# Residue replacements in a minibinder against a bacterial lysozyme

The target is a bacterial lysozyme.

Target sequence: MMNLIEQLKVHEGFEANYYQCTSGKLTIGYGRNVGGNPFSLKELAWLGRCEFDETPMTEGEAEQLLVIDVNEVTALIKEYLSWGELNSARQAVCINMAFNLGVTGLFKFKNMMRAIRKQCYREAAIEMLDSRWANQVGSRADELAQQMNAGVWQ

Starting binder sequence: MKPLEEMSEEELEELKKKFEEKMKEILKEYGLEAEVLMVEPLSFDPEEGYHVYGIFRLESGERIAVIILAELKDGEIEPLAYLIARIKR

Here is the predicted structure of the unmutated complex.
């Protein structure tokens, strides 16, 4: 968990104020897509913000939202992978990809997922890099593919 | 109220127009005059209603987002919660 959170903080970067990402989605913090994943009533209460509050988000607030998002993504994907066969570093690759692509986007990596089920992690890493996603995110994909192949944190 | 995927194009456009007007009303309550750039219904939940996202342009040129959770009762938008956010980039 801690290594994954720190990795995602680096990959996503921190933004204290709202912006539209390249796909046009309203975003803040460590990649929280509030346009597609609006704040829940509980999150608004915890943040202590009224309906129109211009207070910049703190890194602490953004990290806690990131933990919530990681836990939700993990819950959605773990049933569709050989979770017990994956070590924490390889689990984190899947979570990181799902966070970046969306869960649906991750599941389109059929050949990668098949390779993971066979415990063929070099093949999985090759399939990760053979993608439009890898071209779009560059070094993030390289780092995650190395982590998938080697089974150690990068 | 019904799922978005069950709506005709005409029903969806009418829904978008209703939300646009409601969002403009909300922005006016904060003293903001705005022109719509987009309104996108994101999801429907039978218990929570519609989640709808809108982007507007202020006279200053600054963009502002409205994210709203609302029911539709007797043809009227009934907000349960909303968030207004200036878009800095």
């Amino acid at each position: 968990m801690m290594n994954l959170i720190e990795q995602l903080k680096v990959h996503e970067g921190f933004e204290a104020n709202y912006y539209q990402c390249t796909s046009g989605k309203l975003t803040i913090g460590y990649g929280r897509n509030v346009g597609g994943n609006p704040f829940s009533l509980k999150e608004l209460a915890w943040l202590g913000r009224c309906e129109f509050d211009e207070t910049p988000m703190t890194e602490g607030e953004a990290e806690q939202l990131l933990v919530i998002d990681v836990n939700e993504v993990t819950a959605l994907i773990k049933e569709y992978l050989s979770w017990g066969e994956l070590n924490s570093a390889r689990q984190a690759v899947c979570i990181n990809m799902a966070f970046n692509l969306g869960v649906t986007g991750l599941f389109k990596f059929k050949n990668m997922m098949r390779a993971i089920r066979k415990q063929c992690y070099r093949e999985a890493a090759i399939e990760m890099l053979d993608s439009r996603w890898a071209n779009q995110v560059g070094s993030r994909a390289d780092e995650l593919a190395q982590q998938m192949n080697a089974g150690v944190w990068q | 109220m019904k799922p978005l995927e069950e709506m005709s194009e005409e029903e969806l456009e009418e829904l978008k127009k209703k939300f646009e007007e409601k969002m403009k009303e909300i922005l006016k309550e904060y003293g903001l005059e705005a022109e719509v750039l987009m309104v996108e219904p994101l999801s429907f939940d039978p218990e929570e209603g519609y989640h709808v996202y809108g982007i507007f342009r202020l006279e200053s040129g600054e963009r502002i987002a409205v994210i709203i959770l609302a029911e539709l009762k007797d043809g009227e938008i009934e907000p349960l919660a909303y968030l207004i956010a200036r878009i800095k980039r």

Nothing here is measured in a lab: the structures are predicted, and each effect is judged by a computed score.

## Arg89 to Gln

The binder's last residue, Arg89, forms a salt bridge with target Glu15, rests against Tyr19 and makes a backbone hydrogen bond with Gln20. With Gln there, the design ranks lower than the starting binder. Gln89 keeps no steady contact, while binder Lys88 leaves target Asn17 and takes over the salt bridge. The loosened tail may explain the drop.

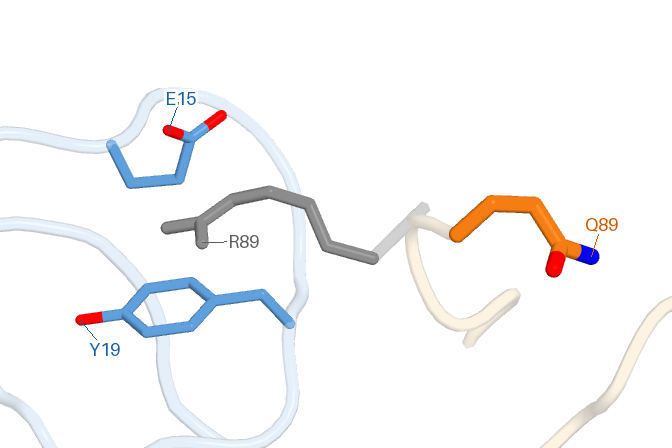
Arg89 to Gln near target Glu15 and Tyr19, with the old side chain gray, the new one orange and target residues blue. Only one of the repeated predictions is pictured each time, with dashes for its possible hydrogen bonds; some don't hold up in repeat predictions, and the text doesn't count them.

## Ile87 to Phe

Binder Ile87, in the same tail, sits against target Tyr19, Gln20 and Leu26. Replacing it with Phe is predicted to be very harmful. The model cannot place this binder with confidence, so there are no new contacts to read. The ring may be too bulky for a spot that suits Ile.

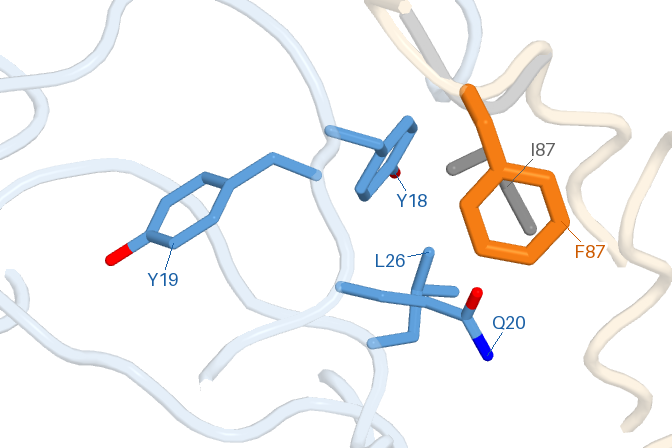
Ile87 to Phe with target Tyr18, Tyr19, Gln20 and Leu26.

## Leu32 to Trp

Leu32 lies in a binder loop and touches target Phe52. The Trp design is inferior by the score. Trp still meets Phe52 but finds no further partner, so its extra bulk apparently buys nothing.

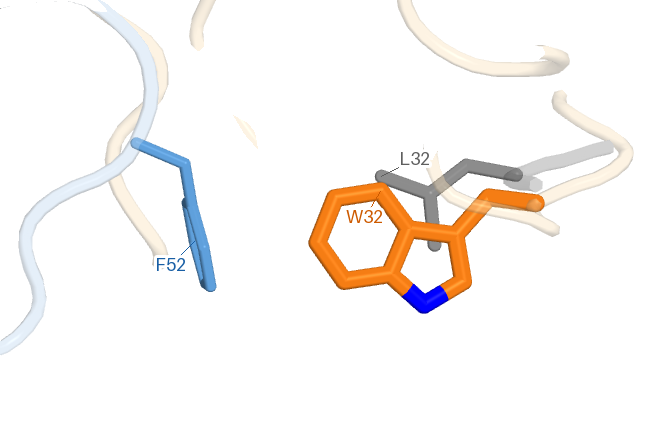
Leu32 to Trp beside target Phe52.

## Tyr82 to Pro

Tyr82, on the binder's fifth strand, leans on target Glu51. Predicted affinity is lower with Pro. The Glu51 contact survives, and binder Tyr30 and Glu48 gain hydrogen bonds to the target, but binder Ile67 loses target Val34. Proline lacks a backbone NH and fits strands poorly, so it probably disturbs this one.

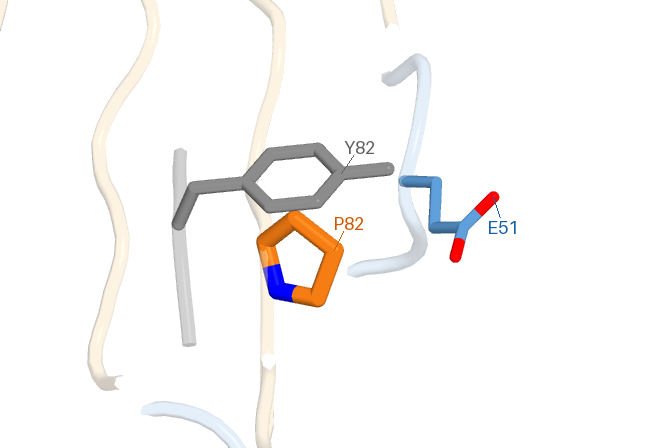
Tyr82 to Pro beside target Glu51.

## Arg86 to Asp

Further along that strand, binder Arg86 touches target Phe52 and forms a salt bridge with Glu54. The Asp design ranks worse, and its placement on the target is uncertain. A short acidic side chain next to Glu54 plausibly turns attraction into repulsion.

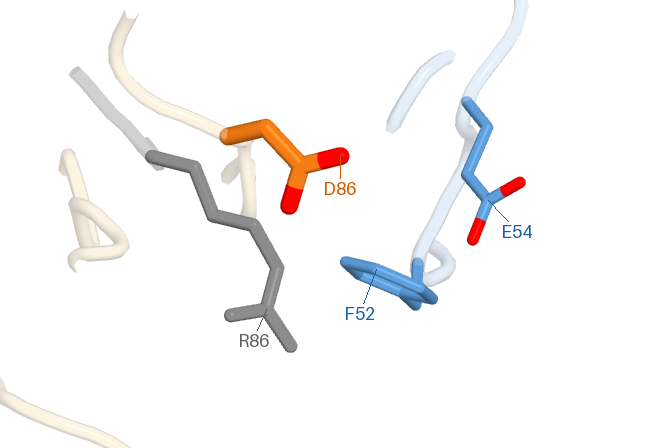
Arg86 to Asp with target Phe52 and Glu54.

## Arg86 to Phe

The same Arg86, with its Phe52 contact and Glu54 salt bridge, now becomes Phe. This replacement is predicted to be harmful. The ring touches both target residues, and binder Leu83 picks up target Arg49. However, Phe offers Glu54 no polar partner, which may be the cost.

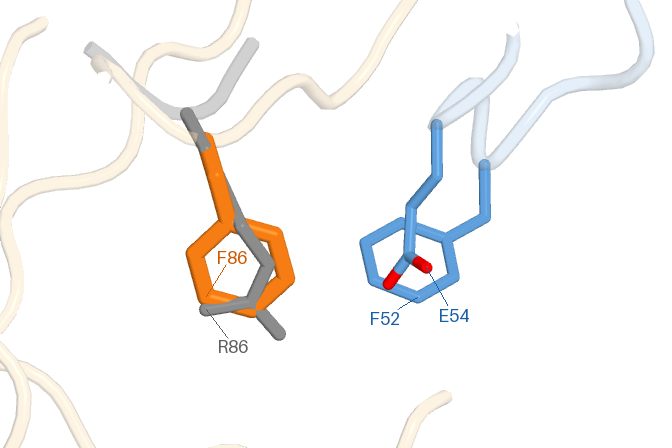
Arg86 to Phe with target Phe52 and Glu54.

## Leu69 to Val

Leu69, on the binder's fourth strand, has no steady contact with the target. With Val, the design ranks far higher and becomes the current lead. Val69 and binder Leu80 both reach Leu41 on a target helix, while binder Leu83 gains target Leu44 and binder Tyr53 gains target Val34. Val is smaller and favors strands, so it likely lets the sheet settle against this hydrophobic patch.

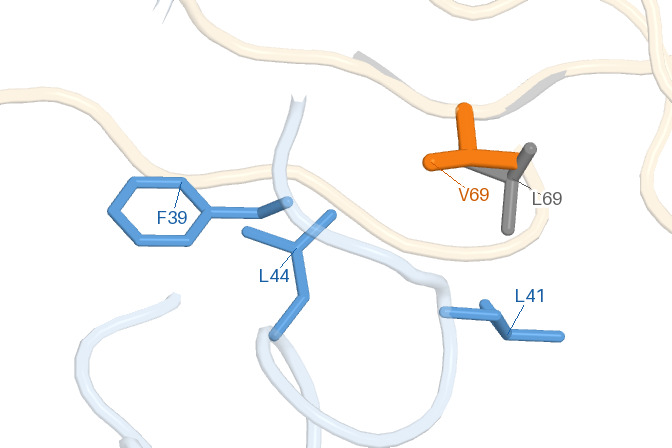
Leu69 to Val with target Phe39, Leu41 and Leu44, the old binder overlaid on the new pose.

## Arg86 to Tyr

In the current lead, binder Arg86 touches target Glu54 and keeps its salt bridge. Replacing it with Tyr is predicted to be harmless, though no gain, so Arg stays. Tyr lies against both Phe52 and Glu54, showing that the salt bridge is dispensable here. Its hydroxyl may suit the acidic neighbor better than Phe does, but the two rings are tested on different leads.

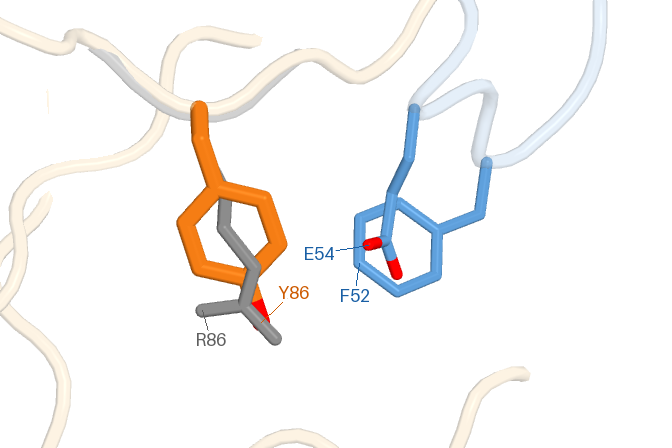
Arg86 to Tyr with target Phe52 and Glu54.

## Ala65 to Leu

Ala65, on the binder's fourth strand, contacts target Leu26. The Leu design ranks lower than the current lead. Leu adds a contact with target Tyr18, but binder Tyr53 loses its hydrogen bond to the Leu26 backbone. Binder Ile55 and Ile64 also part from target Gln20 and Phe52, respectively. The larger side chain seems to wedge the surfaces apart.

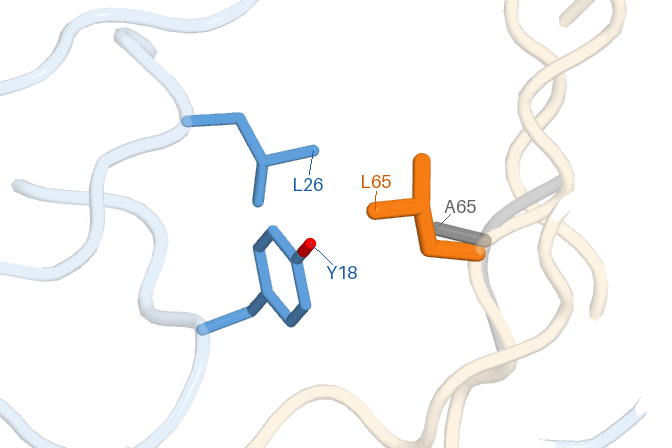
Ala65 to Leu with target Tyr18 and Leu26.

## Leu83 to Gln

Binder Leu83, on the fifth strand, touches target Tyr18 and Leu44. Predicted affinity is higher with Gln, and this design becomes the current lead. Gln83 hydrogen-bonds to target Tyr18 and the Asp53 backbone and reaches Arg49, although binder Ile67 loses target Phe39. A slender side chain with longer reach probably fits this partly polar site better than Leu.

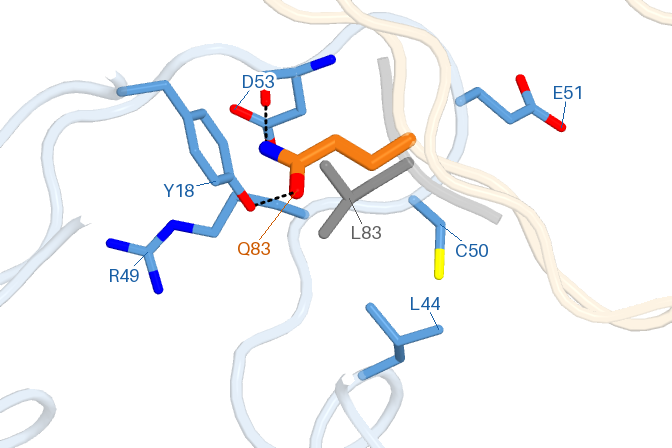
Leu83 to Gln with target Tyr18, Leu44, Arg49, Cys50, Glu51 and Asp53.

## Tyr30 to Ile

Tyr30, on the binder's first helix, hydrogen-bonds to target Glu51 and touches Phe52. The Ile design ranks about level with the current lead, so Tyr remains. Ile keeps only Phe52, and binder Tyr82 and Gln83 lose hydrogen bonds to the target backbone. New contacts from binder Ala81 to target Leu44 and from binder Arg86 to Phe52 may compensate.

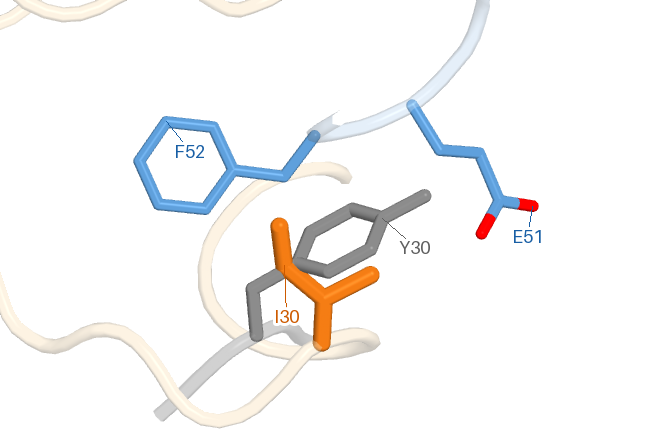
Tyr30 to Ile with target Glu51 and Phe52.

## Ile84 to Thr

Binder Ile84, on the fifth strand, pairs its backbone with target Glu51 and lies against Glu51 and Phe52. Thr proves inferior by the score. The backbone hydrogen bond and the Phe52 contact persist, but the packing against Glu51 goes. Being smaller and more polar, Thr probably covers this surface less well.

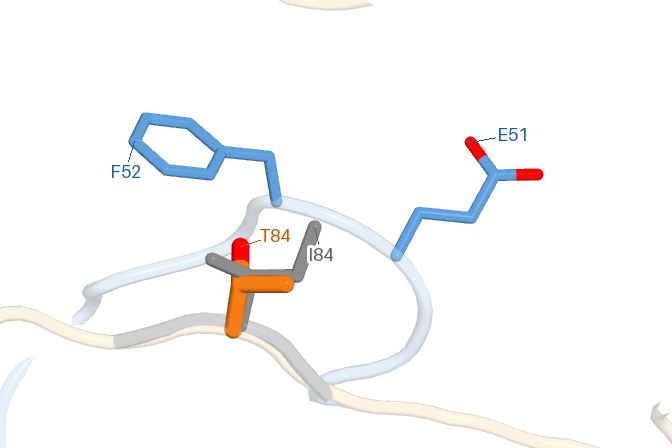
Ile84 to Thr with target Glu51 and Phe52.

## Pro41 to Gly

Pro41 sits in a binder loop and makes no lasting target contact. The Gly design ranks better and takes over as the current lead. Gly41 only grazes target Gly35, and neighboring binder Leu42 leaves target Gly35 and Pro38. Meanwhile, binder Glu48 gains target Ser40 and binder Ile67 gains target Val34. The benefit is probably indirect, with a more flexible loop letting the binder reseat.

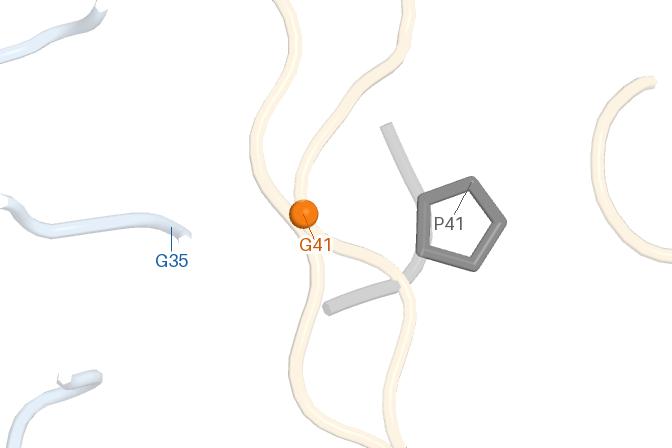
Pro41 to Gly near target Gly35, the old binder overlaid on the new pose.

## Ile55 to Phe

Ile55, on the binder's third strand, rests on target Gln20. Putting Phe there is predicted to be harmful. The ring adds target Leu26, and binder Glu40 forms a salt bridge with target Lys25. But binder Ile64 loses target Phe52, and binder Ile84 and Arg86 lose backbone hydrogen bonds with target Asp53 and Glu54. The added bulk may tilt the binder away from that loop.

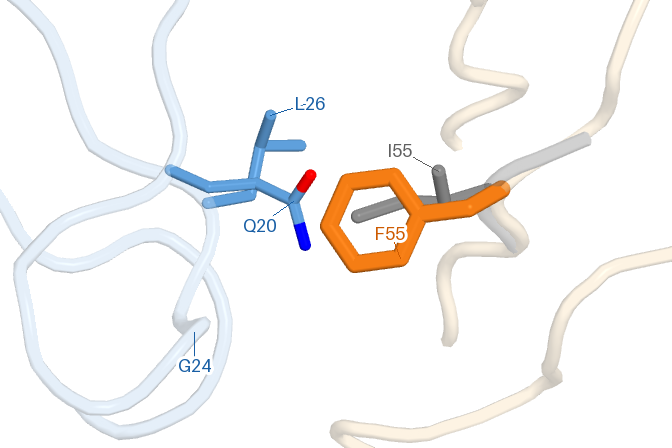
Ile55 to Phe with target Gln20, Gly24 and Leu26.

## Leu80 to Tyr

Binder Leu80, on the fifth strand, contacts target Leu41. Predicted affinity is essentially unchanged with Tyr, and Leu is kept. Tyr only brushes Leu41, which suggests that close packing from this position is not critical.

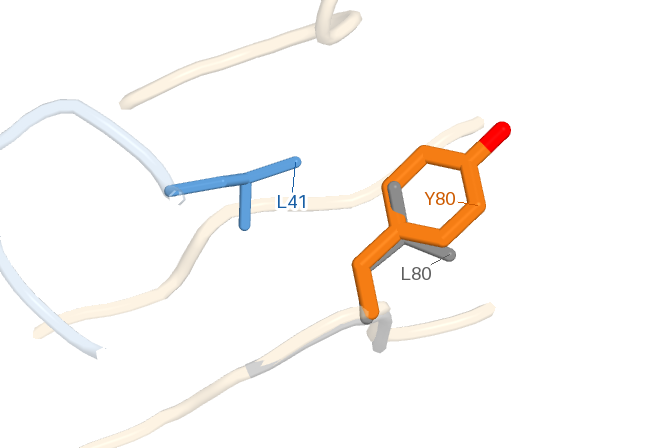
Leu80 to Tyr beside target Leu41.

## Gln83 to Met

Binder Gln83 touches target Tyr18 and Arg49 and hydrogen-bonds to Tyr18 and the Asp53 backbone. The Met design is on a par with the current lead, which keeps Gln. Met trades those hydrogen bonds for contacts with target Phe39, Leu44 and Cys50 while retaining Arg49, and binder Ile84 loses its backbone bond to Asp53. Gln and Met are both long and flexible, so shape may matter more here than polarity.

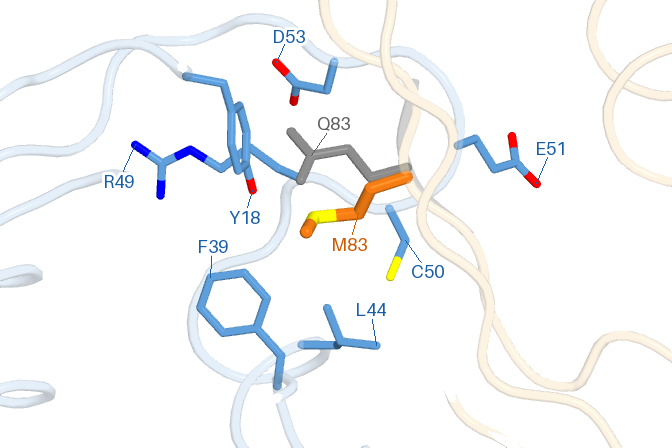
Gln83 to Met with target Tyr18, Phe39, Leu44, Arg49, Cys50, Glu51 and Asp53.

## Arg89 to Phe

In the current lead, binder Arg89 has its salt bridge to target Glu15 and touches Tyr19, without the earlier backbone bond to Gln20. Phe is predicted to be harmless but no better, and is not carried forward. The ring keeps only Tyr19, so the salt bridge appears optional.

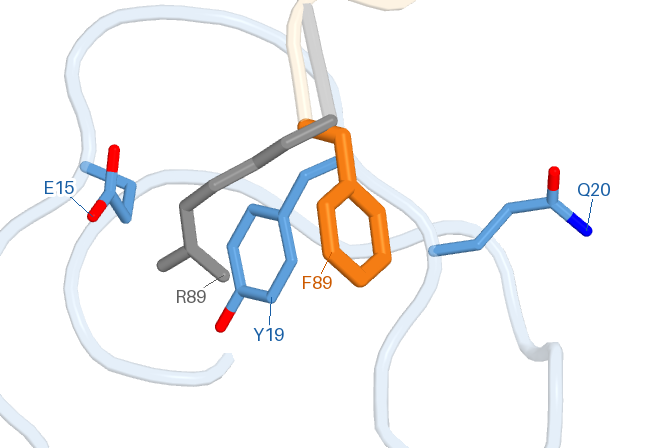
Arg89 to Phe with target Glu15, Tyr19 and Gln20.

## Arg89 to Ala

Here Ala replaces the same Arg89, the partner of target Glu15 and Tyr19. The design ranks about the same, and Arg stays. Ala makes no steady contact, and binder Lys88 moves from target Asn17 to form a salt bridge with Glu15. Much the same shift accompanies the drop with Gln, so it cannot explain the difference. The improved lead may simply depend less on its last residue.

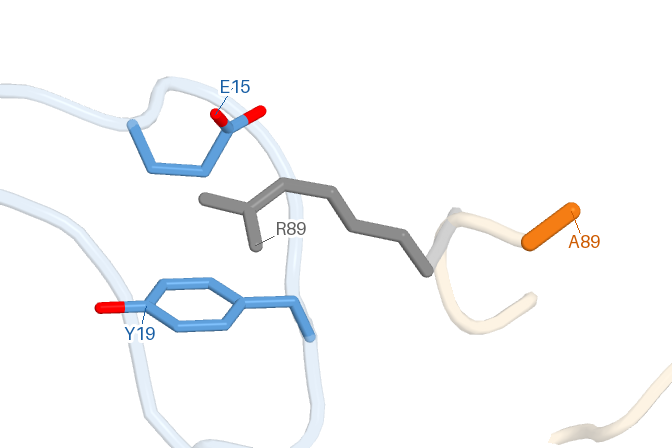
Arg89 to Ala with target Glu15 and Tyr19.

## What this target wants from a binder

The best design carries Leu69 to Val, Leu83 to Gln and Pro41 to Gly. It ranks far higher than the starting binder, and its interface is predicted with confidence.

Final binder sequence: MKPLEEMSEEELEELKKKFEEKMKEILKEYGLEAEVLMVEGLSFDPEEGYHVYGIFRLESGERIAVIIVAELKDGEIEPLAYQIARIKR

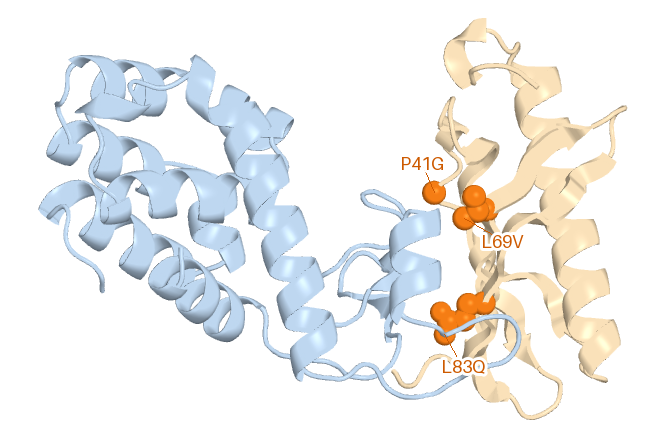
The final complex, with the target pale blue, the binder pale orange and side chains that differ from the start as orange spheres.

The predictions favor a binder whose fifth strand and tail follow the target's backbone. Binder Tyr82 and Ile84 hydrogen-bond along target Glu51 to Asp53, and binder Lys88 pairs with target Tyr18. Position 82 does better with Tyr than Pro, and position 84 with hydrophobic Ile than Thr. Position 83 suits a long, flexible Gln or Met.

Around target Gln20 and Leu26, where binder Tyr53 hydrogen-bonds to the backbone, the predictions favor modest nonpolar side chains: Ile55, Ala65 and Ile87. Enlarging these is best avoided, as is Trp in place of binder Leu32 beside target Phe52. The largest gain comes from compact Val69 facing target Leu41, and flexible Gly at binder position 41 also helps.

Opposite target Glu54, position 86 fares well with Arg or Tyr, while Asp and Phe rank lower on the starting binder. Positions 30, 80 and 89 are more forgiving in the improved leads. Overall, the predictions reward side chains that let the sheet sit close to the target, and extra bulk often costs contacts elsewhere.